The target is the N-terminal domain of a bacterial RsbU phosphoserine phosphatase: MEKTGLCYEYVDLLRDYLESPEELDLYNASLLGKEFIRKGIGPEDIIEMHYKSIRKIFEEICPADEKDAFLKSFRILLEVMMAYGMAYKHYLDSVVPGSGR

The starting binder is a nanobody (VHH): QVQLQESGGGLVQAGGSLRLSCAASGSTSGISAMGWYRQAPGKEREFVAGILDIDFTDYADSVKGRFTISRDNDTVYLQMNSLKPEDTAVYYCAAGVRVRRKGREYEEYWGQGTQVTVSS

This is the structural model for those sequences.
Amino acid sequence: MEKTGLCYEYVDLLRDYLESPEELDLYNASLLGKEFIRKGIGPEDIIEMHYKSIRKIFEEICPADEKDAFLKSFRILLEVMMAYGMAYKHYLDSVVPGSGR
Amino acid sequence: QVQLQESGGGLVQAGGSLRLSCAASGSTSGISAMGWYRQAPGKEREFVAGILDIDFTDYADSVKGRFTISRDNDTVYLQMNSLKPEDTAVYYCAAGVRVRRKGREYEEYWGQGTQVTVSS
Repeated sequence: MEKTGLCYEYVDLLRDYLESPEELDLYNASLLGKEFIRKGIGPEDIIEMHYKSIRKIFEEICPADEKDAFLKSFRILLEVMMAYGMAYKHYLDSVVPGSGR
Repeated sequence: QVQLQESGGGLVQAGGSLRLSCAASGSTSGISAMGWYRQAPGKEREFVAGILDIDFTDYADSVKGRFTISRDNDTVYLQMNSLKPEDTAVYYCAAGVRVRRKGREYEEYWGQGTQVTVSS
């Protein structure tokens, strides 16, 4: 079922937010960040996916305000990575004392 | 609803090449990803290659450098070079289709499979 480790869900989330920013998109981003940890997807894979996504998406939509579009896309990445980092830190604190650096 | 039809399977000698095709039809506008899986007799179905609509591709380690996935509209191809007997399997095309806008639910669609047999 999860053959691709949620990669296409991330791309769709970016498109949703860029098209019409909603609070639901940010909530879904936080949920996705937690799923990435559960599926063993590392931050390097998430960042690579983000870069490839915005490259293609910006070609498709040709945003009138590129600065605004970039900041919106970054807002999604930030939400995902913050949720990812909080979940990862909790795991480390519960399993390996002193590894929460 | 999406329907997937594979073609291009067959018998080939080791070292040979085959090109699989998967044509998607029906309500294809919601397809977020397409890809190939394979299942050898007595083994679990395994991922082979996937492609997103953003031209992102991914491969199983066992096929990297030998297989290439590509896309032309609603048709996905798998070019298989330097084939080995271990590549013998039924190859399935799969598609992930978004159920609704802003949702996190996806439906999986599968083709019937095409046999690839690599003789030594």

Residues are numbered sequentially along each chain, not by an antibody scheme. The site is mostly helical. The target's Y8 meets all three CDR loops, its acidic E9, D12, D16 and E19 face CDR3, and its V11, R15, K52 and K56 face CDR2.

All structures and binding outcomes here are computed, not measured. Each candidate is made from the best design so far, called the reference, and compared with it.

## Candidate 1: I54P and Y106W

In CDR2, I54 rests against the target's V11, K52, S53 and K56. In CDR3, Y106 lies on target Y8 and E9 and hydrogen-bonds to D12. With both replaced, the candidate is predicted to fall far short of the reference.

No reliable pose emerges, so there are no new contacts to examine. Proline may distort its loop or tryptophan may be too bulky, but the effects cannot be separated.

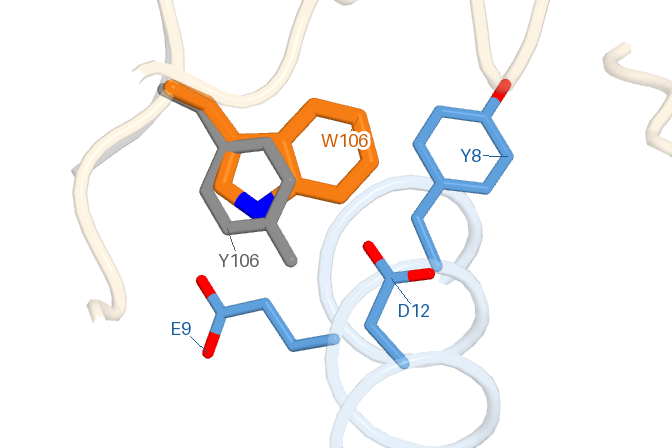
Y106W is shown with target Y8, E9 and D12, the old side chain in gray, the new in orange and target residues in blue. Only one of the repeated predictions is pictured each time, with dashes for its possible hydrogen bonds; a bond that most other predictions lack is treated as absent in the text.

## Candidate 2: G96V

G96 in CDR3 has no lasting contact with the target. Should the binder carry G96V, its affinity is expected to rise, and this candidate becomes the reference.

Valine reaches the target's Y8. It probably fills space beside the ring, and may also stiffen the loop.

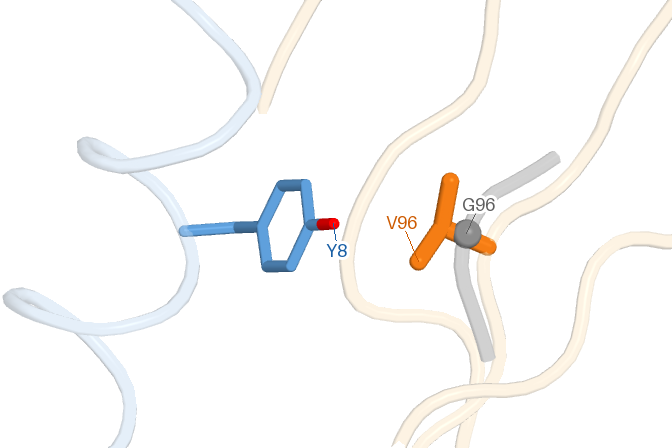
G96V is shown beside target Y8.

## Candidate 3: I51R and F56Y

Both changes lie in CDR2, where I51 makes no steady contact and F56 now touches target C7 and M49. Predicted engagement of the target intensifies, and both are carried forward.

R51 only grazes target L6, while Y56 settles against L6, E48 and M49. The binder's L52 and D58 also gain contact with L6. Broader packing there may explain the gain, though neither change can be credited alone.

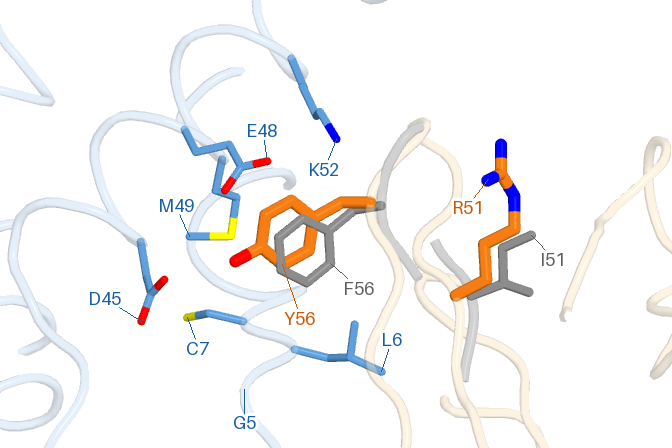
F56Y and I51R are shown with target G5, L6, C7, D45, E48, M49 and K52.

## Candidate 4: Y106K

Lysine replaces the CDR3 tyrosine that covers target Y8 and E9 and bonds to D12. The candidate is predicted to underperform the reference by a wide margin.

K106 still touches Y8 and forms a salt bridge with E9, but the hydrogen bond to D12 is gone. A flexible charged chain seems a poor substitute for a ring that holds a hydroxyl in place.

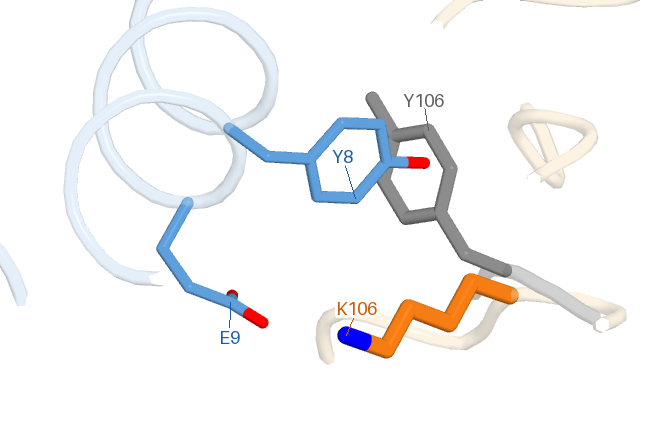
Y106K is shown with target Y8 and E9, the old binder overlaid on the new pose.

## Candidate 5: V96I

In the reference, V96 of CDR3 contacts target M1 and Y8. With V96I, affinity is expected to hold about steady, so valine stays.

Isoleucine touches the same residues, and its extra carbon apparently adds little.

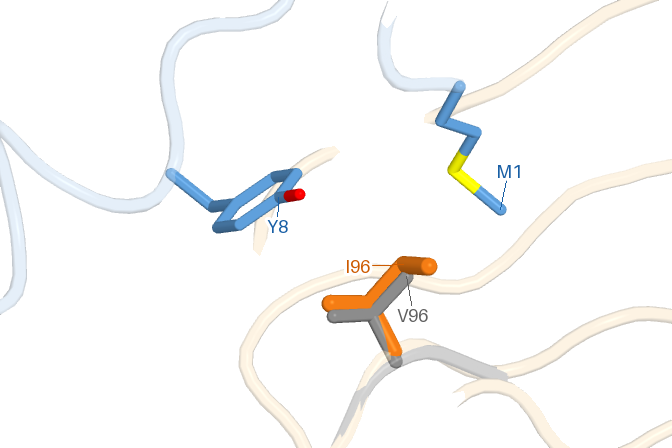
V96I is shown with target M1 and Y8.

## Candidate 6: S32R

S32 in CDR1 touches target Y8 and hydrogen-bonds to D12. Modelled engagement strengthens with arginine here, and S32R joins the reference.

R32 lies along both residues and forms a salt bridge with D12, as the binder's R98 now does too. This pairing appears to outweigh any repulsion from the target's nearby R15.

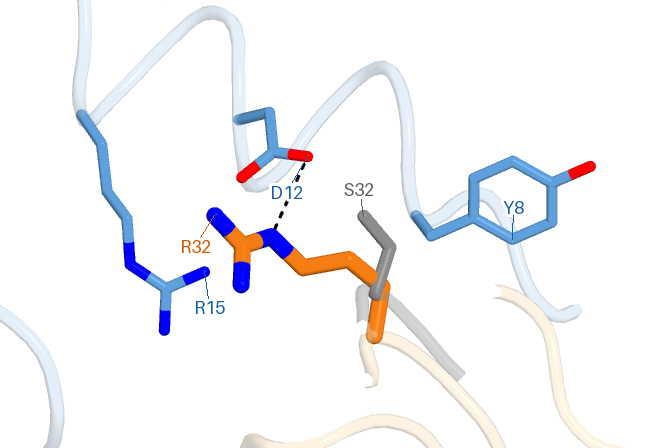
S32R is shown with target Y8, D12 and R15.

## Candidate 7: Y106F

This change removes only the hydroxyl through which Y106 bonds to target D12. The prediction places the candidate far below the reference.

The ring still lies on target Y8 and E9, but the hydrogen bond is lost, along with some packing elsewhere. The hydroxyl therefore seems central to what tyrosine contributes.

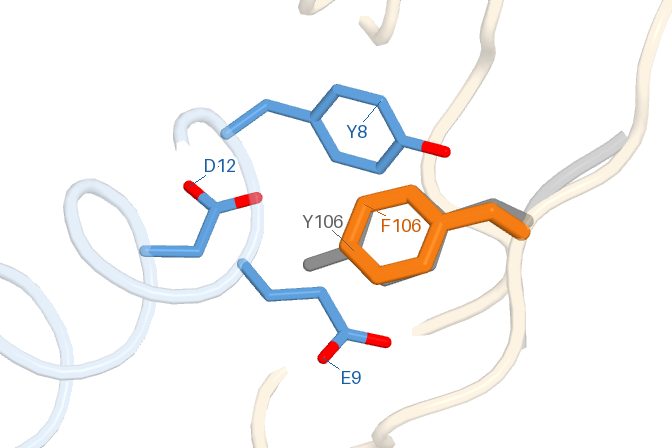
Y106F is shown with target Y8, E9 and D12.

## Candidate 8: G50I

G50 in CDR2 just brushes target L6. Should the binder carry G50I, its affinity is predicted to fall, so glycine remains.

Isoleucine reaches target M1 and T4, but framework residue F47 loses T4 and L6, and the binder's L52 loses L6. The added bulk may displace the target's N-terminal loop.

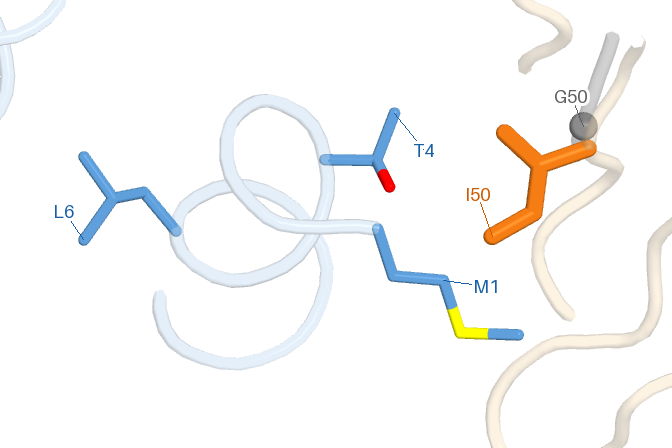
G50I is shown with target M1, T4 and L6.

## Candidate 9: D58P

D58 in CDR2 hydrogen-bonds to the backbone of target G5 and rests on L6. Computed engagement wanes with proline, and the change is dropped.

P58 scarcely reaches target T4, and the binder's F47 and L52 both lose L6. The aspartate's bond probably helps position this loop.

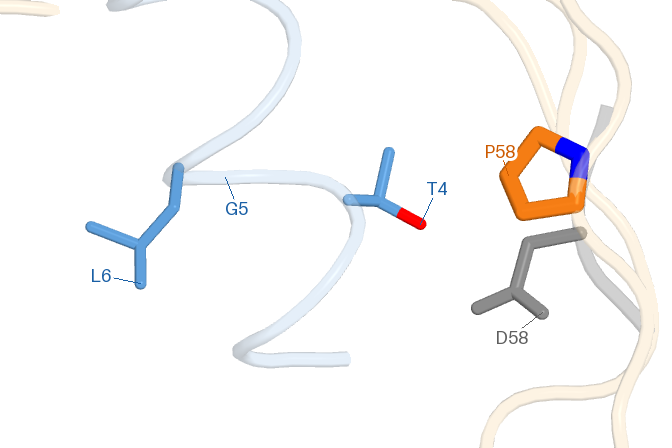
D58P is shown with target T4, G5 and L6.

## Candidate 10: I54V

Valine shortens the CDR2 side chain lying against target V11, K52, S53 and K56. The candidate is predicted to roughly match the reference, which keeps I54.

Only the K52 contact disappears, suggesting that a smaller branched residue covers this patch adequately.

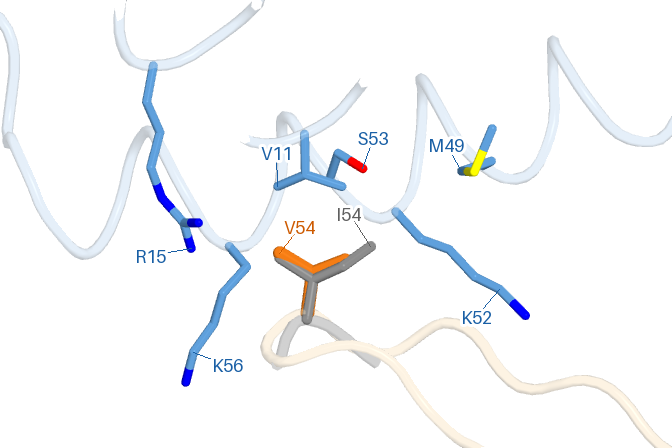
I54V is shown with target V11, R15, M49, K52, S53 and K56.

## Candidate 11: R101S

R101 in CDR3 forms a salt bridge with target E19. Should serine take its place, predicted affinity stays about level, and the reference stands.

S101 makes no persistent contact. The bridge may be worth little because water competes well for both charges.

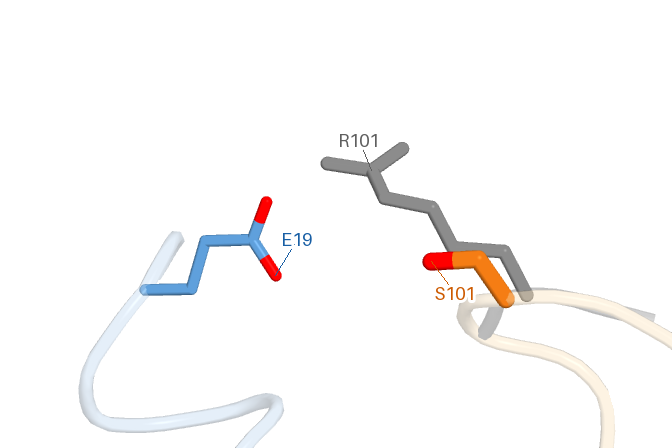
R101S is shown with target E19.

## Candidate 12: V96I

This change returns, now alongside R32, with V96 still touching target M1 and Y8. Modelled engagement persists essentially unchanged, and valine is retained.

As before, isoleucine keeps both contacts while the binder's E108 loses its hydrogen bond to the M1 backbone. Any gain in packing may be offset by that loss.

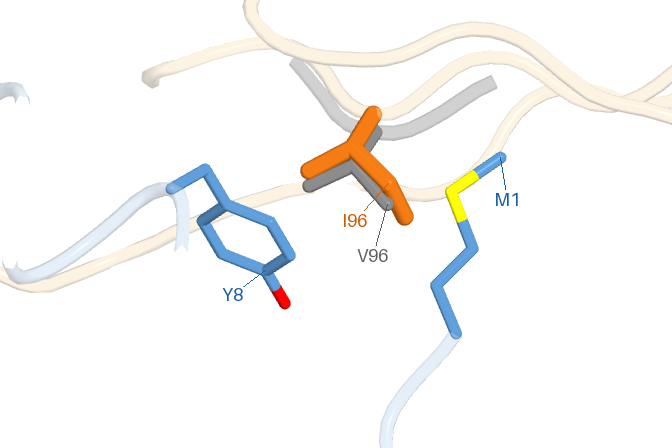
V96I is shown beside target M1 and Y8.

## Candidate 13: L52E and K102R

L52 in CDR2 sits among target L6, C7, Y8 and M49. K102 in CDR3 hydrogen-bonds to target S20 and the D16 backbone. The pair of changes is predicted to underperform the reference, and neither is kept.

R102 forms salt bridges with target E22 and D25. E52 bonds to the target's Y8 backbone but loses L6 and M49. Placing a charge in that nonpolar patch is a plausible cost, although neither change is tested alone.

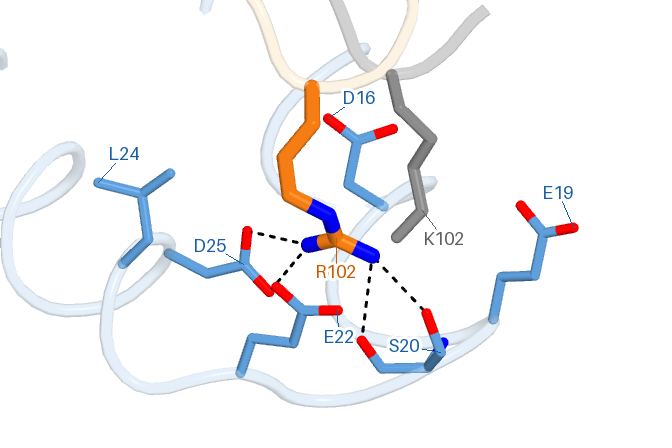
K102R is shown with target D16, E19, S20, E22, L24 and D25.

## Candidate 14: D53T and A94N

D53 in CDR2 pairs with target R15, while A94 in CDR3 lightly touches target M1. Should the binder carry both changes, its affinity is expected to drop, so the reference is kept.

Neither new residue holds a steady contact. The lost salt bridge may be responsible, but so may the asparagine, since packing on target T4 and L6 also suffers.

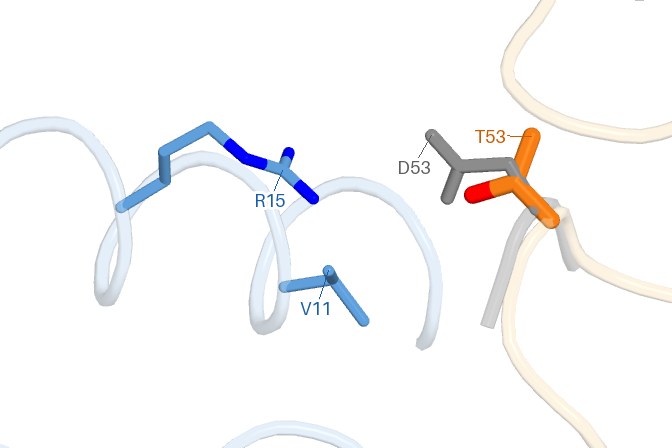
D53T is shown with target V11 and R15.

## Candidate 15: L52A

Alanine truncates the CDR2 leucine that spans target L6, C7, Y8 and M49. Predicted engagement weakens sharply, and leucine stays.

A52 reaches only C7, and the binder's F47 and Y56 also lose L6. Leucine's nonpolar bulk appears to hold this cluster together.

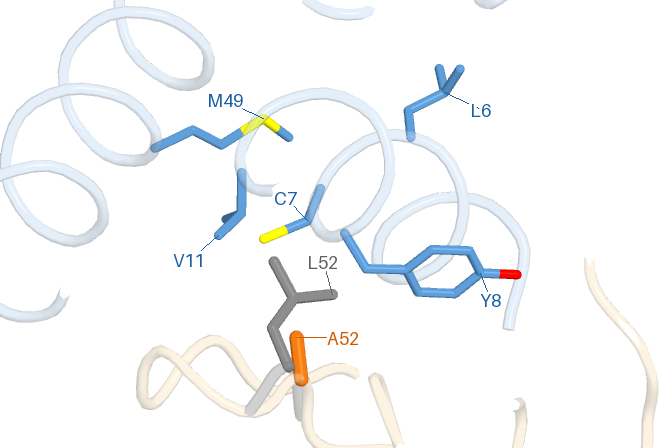
L52A is shown with target L6, C7, Y8, V11 and M49.

## Candidate 16: Y106E

Glutamate replaces the tyrosine that contacts target Y8, E9 and D12. The candidate is predicted to trail far behind the reference.

E106 hydrogen-bonds to Y8, but loses D12 and brings a negative charge close to E9. Repulsion probably compounds the loss of the ring and its hydroxyl.

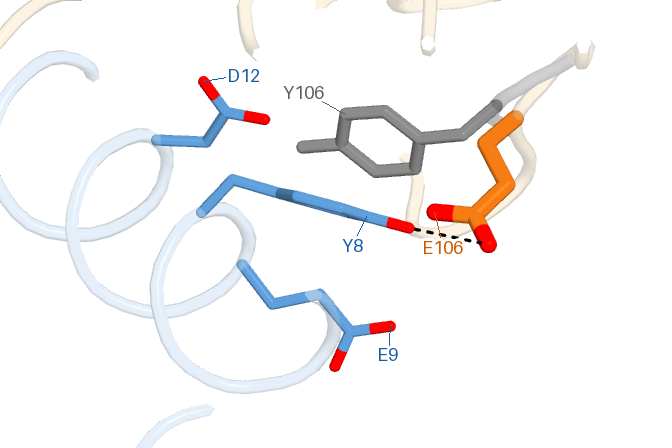
Y106E is shown with target Y8, E9 and D12.

## The resulting design

The best design is candidate 6, which carries S32R, I51R, F56Y and G96V: QVQLQESGGGLVQAGGSLRLSCAASGSTSGIRAMGWYRQAPGKEREFVAGRLDIDYTDYADSVKGRFTISRDNDTVYLQMNSLKPEDTAVYYCAAVVRVRRKGREYEEYWGQGTQVTVSS

Its interface is modelled with confidence, and it is predicted to bind far better than the starting nanobody.

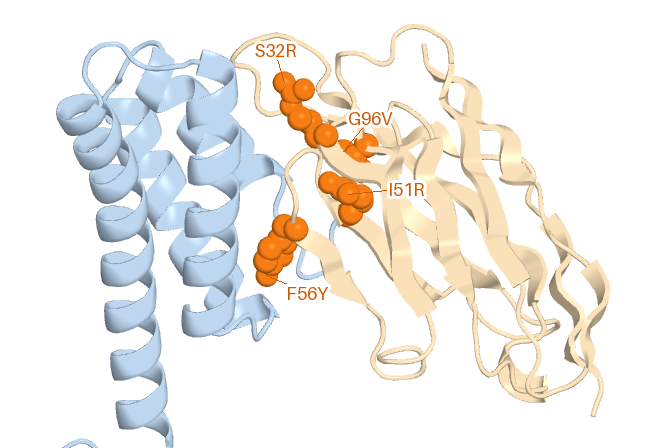
The final complex is shown with the target pale blue, the binder pale orange and the side chains that differ from the start as orange spheres.

The predictions favor a binder that surrounds the target's Y8 and offers polar partners to its D12. The clearest requirements are tyrosine at 106, hydroxyl included, and a sizeable nonpolar residue such as leucine at 52. Valine or isoleucine at 96 adds packing, and arginine at 32 supplies a complementary charge.

Beside the target's N-terminal loop, they favor glycine at 50, aspartate at 58, and R51 with Y56, a pair tested only together. Keeping D53 opposite target R15 is prudent, though its contribution is not isolated. Position 54 tolerates valine, and 101 tolerates serine.

The predictions argue against removing the hydroxyl or adding a charge at 106, shrinking 52, adding bulk at 50, and placing proline at 58. Less certainly, they also disfavor a charge at 52.